The target was a nuclear transport factor 2 family protein from Sphingosinicella.

Target sequence: MSDERDDLQAVERAFWFGDAEHYRACLTPGCLMVFPGMGIVGRKQLIAGIEAGPRWSAVSFQDWRRDDPQEGVAIVAYRATATRAGMDAPYRALCGSVHVRDGGRWRLAFHQQSIEG

Starting binder sequence: NRRETERRLRELLIRLKALLFRFLRDGLSDEEYREVEDIYREYERLAPRSGDDEDIAALEFVIRQILAFLLGNRDGDISDRERQEFLAFVFAI

This is the structural model for those sequences.
């Protein structure tokens, strides 16, 4: 098993599947996400949306890259392929996230998706 | 009264998200679009009370995005690109 630094794929996947309690626990207080067309979305908007329904059924990551510009800060970039029950075509996006270490765990500080296709 | 407004907005969002997922699978019937319109009217009655409450404002933001998407699709006002951009947001929420 790799050290805790290699667990960031698992940490990232938990946000794709996670419910509102996961987001409350694991987002930084100032977390921002950026979506084309929707603009800049903050912690409270994300949690409100997630509380109202189901999440992704499956996700896989390709082309995973990680850079830690300083201790306790990790930038990850990857290609995501995700599916949801009832939808025929998979969702594909290039993604970037910034994680910060706080109290012995990673918290998500930033996330952006760019749709492929 | 803010707690009651927040509770009502959460209920509307749950109903609206269910309609969104039905739309994504099969589209909506005329009756289902009437339900979207009913949600919109109730939302409009509640929305003037949002003021500085961040929890209420967050619910209103999500509700507005889904309403705009569903009603825009009914009226033919959504391009293919706008649909894909909205889907990225939907699957983040």
């Amino acid at each position: 098993m790799s050290d805790e630094r290699d667990d960031l794929q698992a940490v990232e996947r938990a946000f794709w599947f996670g419910d509102a309690e996961h987001y409350r626990a694991c987002l930084t207080p100032g977390c921002l996400m950026v979506f084309p067309g929707m603009g800049i979305v903050g912690r409270k908007q994300l949690i409100a949306g997630i509380e109202a329904g189901p999440r992704w059924s499956a996700v896989s990551f390709q082309d995973w890259r990680r850079d830690d510009p300083q201790e306790g800060v990790a930038i990850v970039a990857y290609r995501a392929t995700a599916t949801r029950a009832g939808m025929d075509a998979p969702y594909r996006a290039l993604c970037g996230s910034v994680h910060v270490r706080d109290g012995g765990r990673w918290r998500l500080a930033f996330h952006q998706q760019s749709i492929e296709g | 009264n803010r707690r009651e407004t927040e509770r009502r907005l959460r209920e509307l969002l749950i109903r609206l998200k269910a309609l969104l997922f039905r739309f994504l699978r099969d589209g909506l019937s005329d009756e289902e679009y009437r339900e979207v319109e009913d949600i919109y009217r109730e939302y409009e009655r509640l929305a003037p009370r949002s003021g500085d409450d961040e929890d209420i404002a967050a619910l209103e933001f999500v509700i507005r995005q889904i309403l705009a998407f569903l009603l825009g699709n009914r009226d033919g006002d959504i391009s293919d690109r706008e649909r894909q951009e909205f889907l990225a947001f939907v699957f983040a929420i």

All structures and binding effects described here came from computation, and none was measured.

The first step was the swap I93M, and its predicted effect was large and positive. At the binder's C-terminus, I93 had only grazed the target's R55. M93 settled among the target's E12, F15, W16, M33, L108 and H111, a largely nonpolar pocket formed by helix and strand, while its backbone made hydrogen bonds with the target's W16, Y23 and R55. Methionine is unbranched and flexible, and it probably reached into a space that the stiffer, β-branched isoleucine could not use. The binder's R10 lost a salt bridge to the target's E51, but the new anchor apparently outweighed this. The variant became the reference, the design against which further swaps were made and judged.

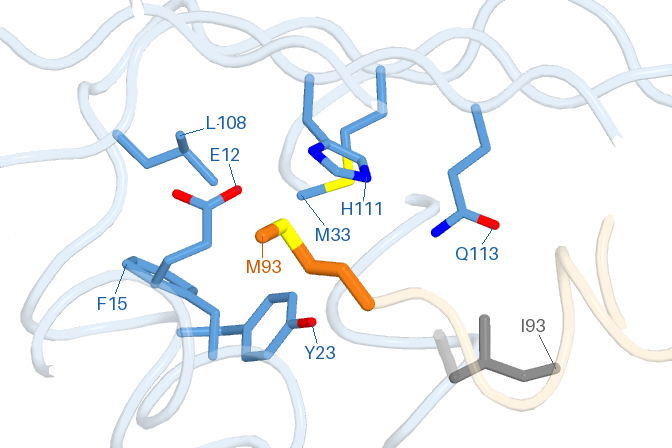
I93M near the target's E12, F15, Y23, M33, L108 and H111, with the old binder laid onto the new pose, the old side chain gray, the new one orange and target residues blue. Here and below, any dashes link polar atoms that lie close in one sampled model; the text goes by what most predictions agree on, which may be fewer bonds.

Next came F91H, in the binder's fourth helix, with a negative predicted effect. F91 had rested against the target's P54, R55, W56 and R84, and its backbone had formed hydrogen bonds to R55 and W56. Histidine kept the same neighbors but lost the bond to W56, as did the binder's adjacent A92. A smaller, more polar ring was probably a poorer partner for proline, tryptophan and the flat faces of arginines. The swap was dropped.

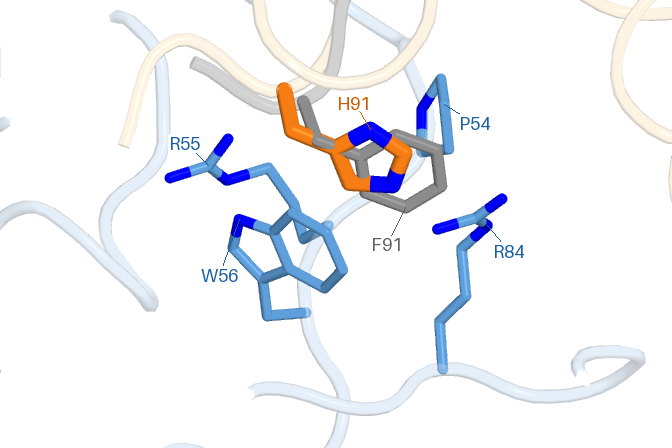
F91H beside the target's P54, R55, W56 and R84.

With F91Y, the predicted effect was neutral. Tyrosine reproduced the packing of phenylalanine against the target's P54, R55, W56 and R84, along with its backbone hydrogen bonds. The site appeared to value the six-membered aromatic ring and to be indifferent to an added hydroxyl. The reference kept F91.

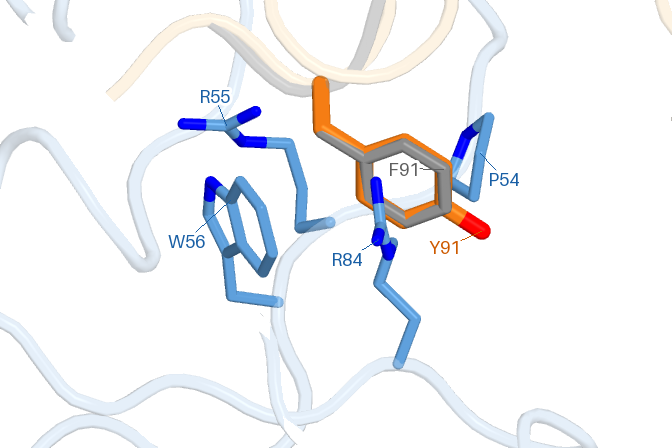
F91Y beside the target's P54, R55, W56 and R84.

The fourth step combined L13I and A92E, and the predicted effect was negative. In the binder's first helix, either residue at position 13 only brushed the target's A48. More changed at position 92, in the binder's tail. Alanine had interacted through its backbone, with the target's W56 and Q113. Glutamate lost the bond to Q113, pressed against the target's F35, L46, G49 and I50, and made a hydrogen bond to the backbone of I50. One such bond may have been poor compensation for placing a charge in nonpolar surroundings, although the pairing left the cause unproven. Neither swap was kept.

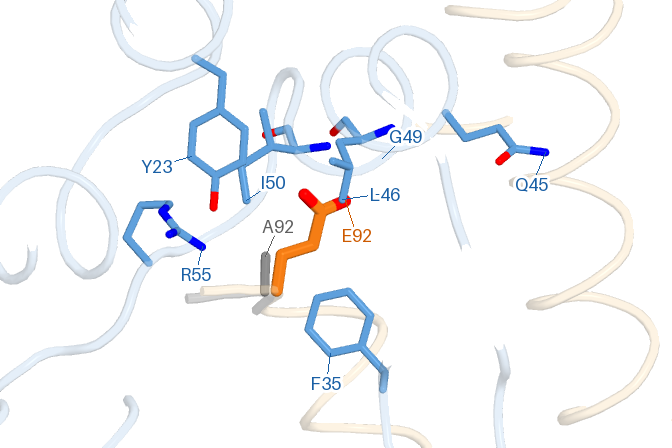
A92E among the target's Y23, F35, L46, G49, I50 and R55.

L13D and Q84A together had a positive predicted effect. The binder's D13 lay at the edge of the interface, only just reaching the target's A48 and E51. In the fourth helix, Q84 had leaned on the target's I115, which the shorter alanine hardly met. Elsewhere the binder's K17 and R25 gained contacts with the target's G53 and G86, while some other contacts disappeared. These shifts offered no clear explanation. Alanine favors helices, and aspartate may have suited an exposed site better than leucine, but neither swap could be credited alone. Both were carried into the new reference.

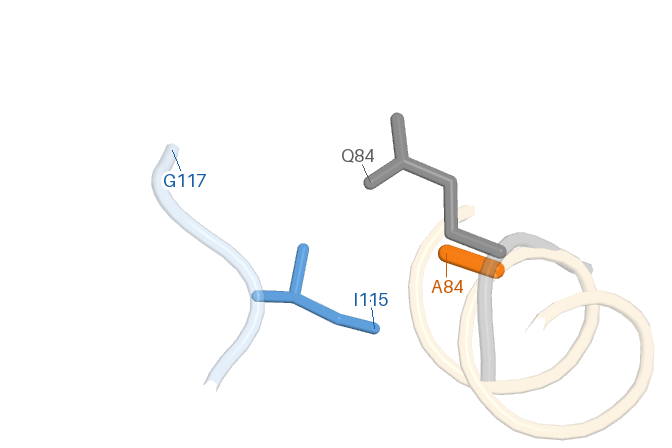
Q84A next to the target's I115 and G117.

For the pair V90A and F91Y, the predicted effect was negative. The binder's V90 had packed against the target's P54, and alanine retained only a glancing contact with P54 and G49. Y91 in the binder again did what phenylalanine had done. Since tyrosine had been neutral on the earlier reference, the loss of valine's nonpolar bulk was the likelier cause. The reference was unchanged.

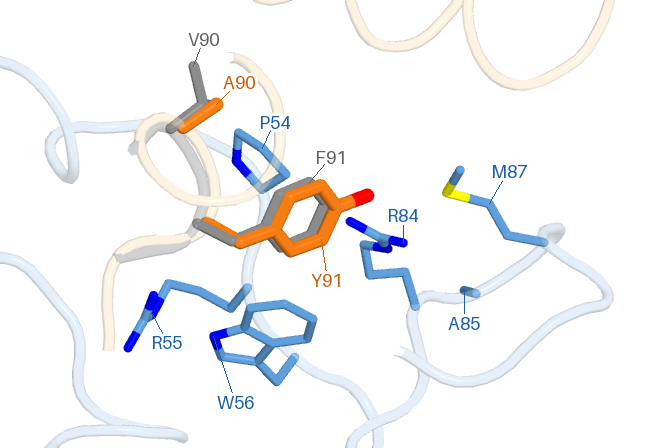
V90A and F91Y near the target's P54, R55, W56, R84, A85 and M87.

The single swap A88L produced a large negative predicted effect. A88, in the binder's fourth helix, had fitted against the target's Y91. Leucine instead met the target's F35 and Q113, and the binder's first helix lost contacts between K17, L24 and R25 and the target's G53, M87 and G86, respectively. This suggested a space sized for a methyl group, where a larger side chain altered the seating of the whole binder. Added hydrophobic surface was no advantage here, and alanine stayed.

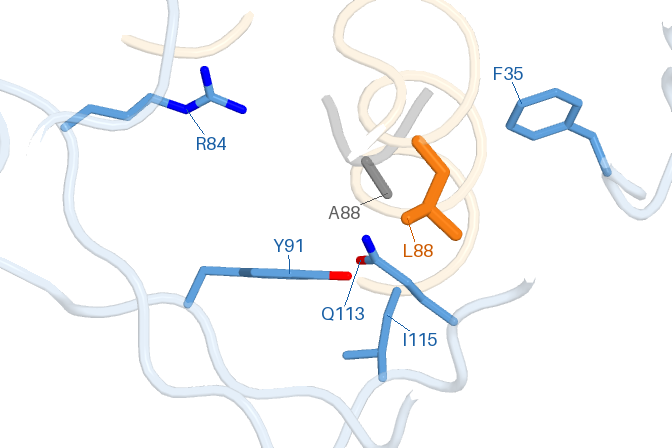
A88L among the target's F35, R84, Y91, Q113 and I115.

When D13R and A92R were introduced together, the predicted effect was strongly negative. The binder's R13 gained seemingly useful interactions, a salt bridge with the target's E51 and a hydrogen bond to the backbone of A48, although the binder's K17 lost its own bond to A48. R92 lay against the target's F35 and gave up the backbone hydrogen bond that alanine had made with Q113. As with glutamate, a long charged side chain beside the M93 anchor was a plausible source of trouble, though it was not tested alone. Both swaps were discarded.

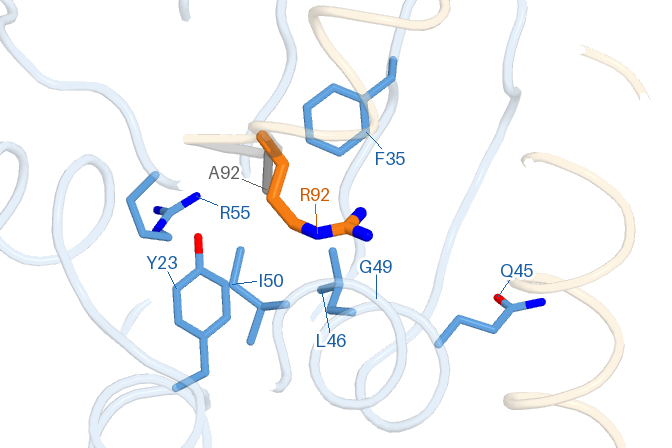
A92R among the target's Y23, F35, L46, G49, I50 and R55.

The ninth step, E54R with Q65N, also had a large negative predicted effect. Both positions lay in the binder's third helix, where E54 had rested against the target's K44 and Q65 against the target's M38. The variant could not be placed reliably on the target, so its contacts were unknown. Arginine would have brought a positive charge up to a lysine, and the shorter asparagine might have fallen short of M38. Either could have contributed, and neither was retained.

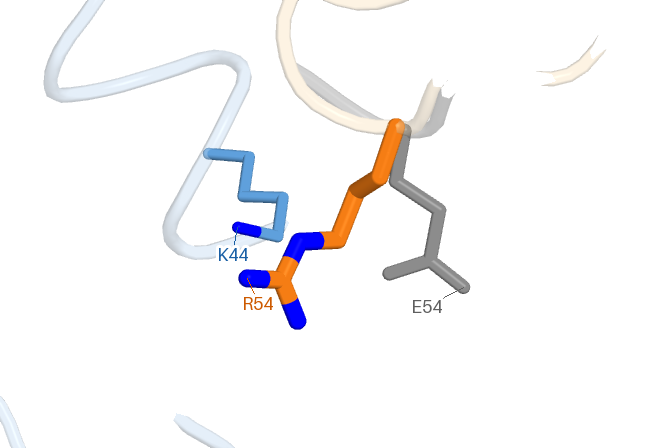
E54R near the target's K44, with the variant laid onto the earlier design's pose.

A negative predicted effect followed from F89Y combined with F91Y. The binder's F89 had occupied a hydrophobic patch made of the target's F35, M38 and V41. Tyrosine kept those contacts and added a hydrogen bond to the backbone of the target's Q45, while position 91 kept its usual partners. The binder's L24 and R25, however, lost touch with the target's M87 and G86. Given the earlier tolerance of F91Y, suspicion fell on position 89, where accommodating a hydroxyl may have cost more than its hydrogen bond returned. Both phenylalanines remained.

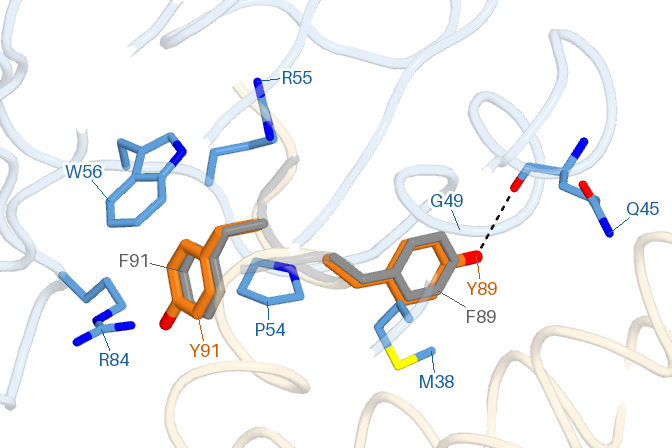
F89Y and F91Y with the target's M38, Q45, G49, P54, R55, W56 and R84.

D55R and V62T, both in the third helix, had a strongly negative predicted effect. The binder's D55 had formed a salt bridge with the target's K44, and V62 had covered the target's A48 and G49. No dependable arrangement of the complex emerged for the variant. Reversing the charge would be expected to turn attraction into repulsion, and threonine, though shaped like valine, would set a hydroxyl against a nonpolar stretch of helix. Their shares of the loss could not be separated, and the reference stood.

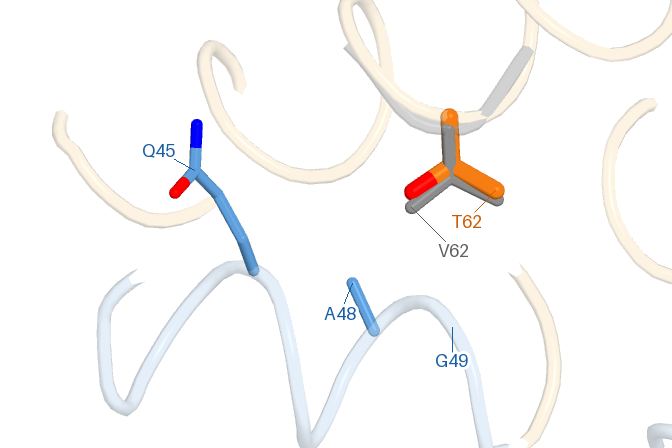
V62T near the target's Q45, A48 and G49, with the variant laid onto the earlier design's pose.

In the twelfth step, E54Q was paired with D55R, and the predicted effect was again large and negative. Both acidic residues of the binder had contacted the target's K44. The swaps neutralized one and reversed the other, and the variant's position on the target was too uncertain to interpret. Every variant that put arginine opposite K44 had now fared this way, which suggested a need for negative charge there, although none had changed just one residue. E54 and D55 were kept.

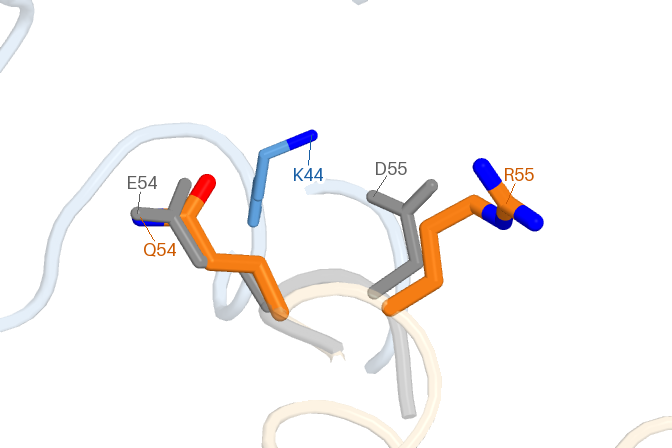
E54Q and D55R near the target's K44, with the variant laid onto the earlier design's pose.

L87N was tested alone and had a negative predicted effect. In the binder's fourth helix, leucine had lain against the target's R84 and M87. Asparagine stayed beside R84 and formed a hydrogen bond with it, but no longer reached the methionine. The new polar interaction apparently did not make up for the lost hydrophobic contact, so leucine was retained.

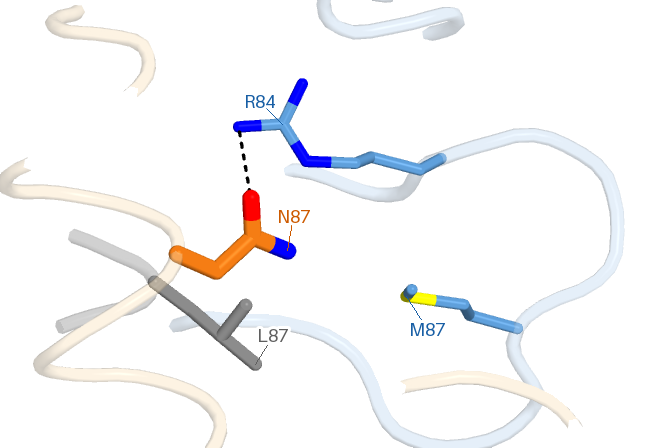
L87N beside the target's R84 and M87.

The combination of E85V and A92M gave a large negative predicted effect. The binder's V85 preserved the contacts that glutamate had made with the target's P36 and G37 and added one with I115, though valine is less favorable in a helix. M92 met the target's F35 and lost the backbone hydrogen bond to Q113. That bond had now vanished with acidic, basic and nonpolar replacements alike, which pointed to size at position 92 more than to charge. Each had come with a second swap, so this remained an inference. The pair was set aside.

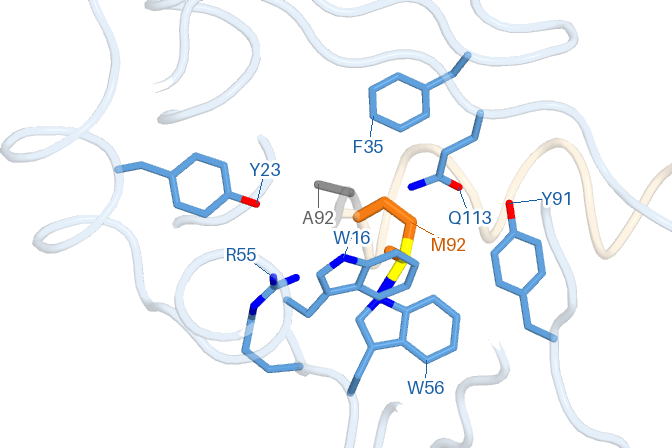
A92M among the target's W16, Y23, F35, R55, W56, Y91 and Q113.

F91Y was then made alone on the current reference, and its predicted effect was essentially nil. The ring again rested on the target's P54, R55, W56 and R84, with the backbone hydrogen bonds intact. This strengthened the case that V90A and F89Y had caused the losses when each was paired with it. The reference again kept phenylalanine.

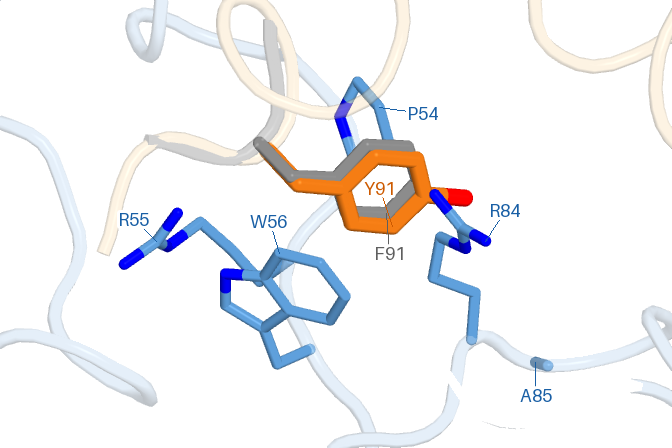
F91Y with the target's P54, R55, W56, R84 and A85.

For A88Q together with M93Q, the predicted effect was strongly negative. The binder's A88 had sat against the target's Y91, and M93 had filled the pocket around the target's F15, W16, M33 and L108. The variant yielded no trustworthy model of the complex. Glutamine was probably too large for the first site, as leucine had seemed to be, and too polar for the second, despite being similar to methionine in length. Neither swap was adopted.

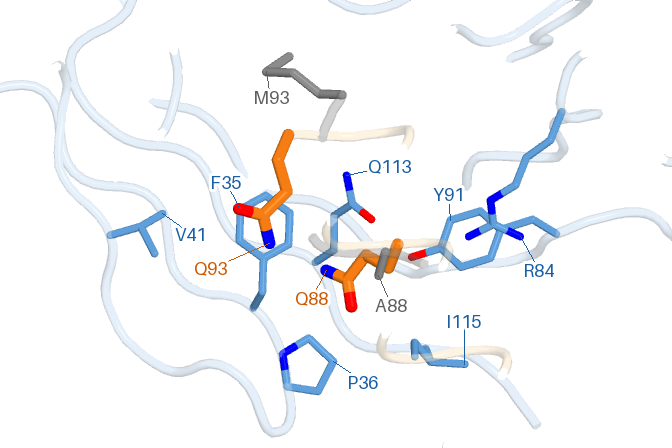
A88Q and M93Q with the target's F35, P36, V41, R84, Y91, Q113 and I115, the variant laid onto the earlier design's pose.

On its own, V90A had a negative predicted effect. Valine's contact with the target's P54 again dwindled to a light touch, and the binder's L24 and R25 lost their contacts with the target's M87 and G86. The swap was therefore sufficient to account for the loss seen when it accompanied F91Y, probably because valine's branched side chain helped to support the binder against this loop. Valine stayed.

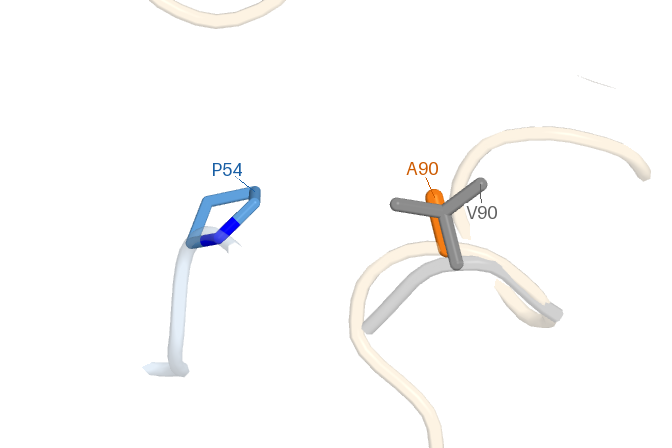
V90A beside the target's P54.

The best design overall was the reference established in the fifth step, carrying L13D, Q84A and I93M. Its interface was modelled with confidence, and its predicted binding was far better than that of the starting design.

Final binder sequence: NRRETERRLRELDIRLKALLFRFLRDGLSDEEYREVEDIYREYERLAPRSGDDEDIAALEFVIRQILAFLLGNRDGDISDRERAEFLAFVFAM

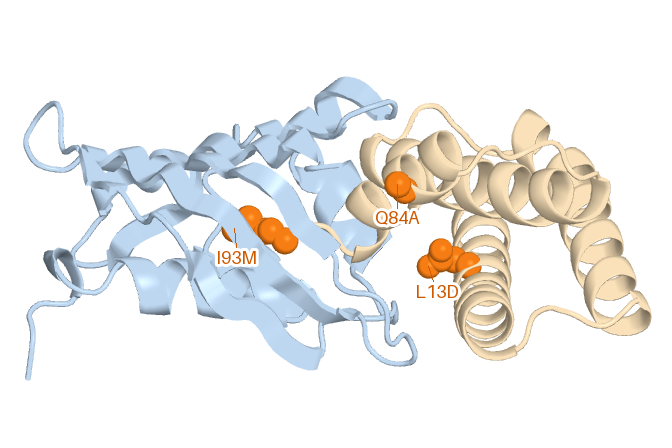
The whole final complex, with the target pale blue, the binder pale orange and the side chains that differ from the start shown as orange spheres.

The predictions favored a binder anchored through its fourth helix and tail. The clearest preference was for a flexible, nonpolar methionine at binder position 93, in the pocket lined by the target's F15, W16, M33 and L108. Around it, they favored phenylalanine at 89 on the target's F35, M38 and V41, valine at 90 on P54, phenylalanine or tyrosine at 91 against the P54 to W56 loop and R84, and leucine at 87 against M87. Alanine suited position 88 and, on evidence from paired swaps only, position 92. Paired swaps likewise supported keeping acidic residues at 54 and 55 opposite the target's K44, and more tentatively valine at 62 and glutamine at 65. Aspartate at 13 and alanine at 84 were favored as a pair.

The predictions disfavored added bulk at 88 or 92, trimming the side chain at 90, histidine at 91 and positive charge facing K44. They also weighed against polar replacements at the hydrophobic contacts: at 87 and 89, a new hydrogen bond accompanied weaker predicted binding than the nonpolar side chain had given.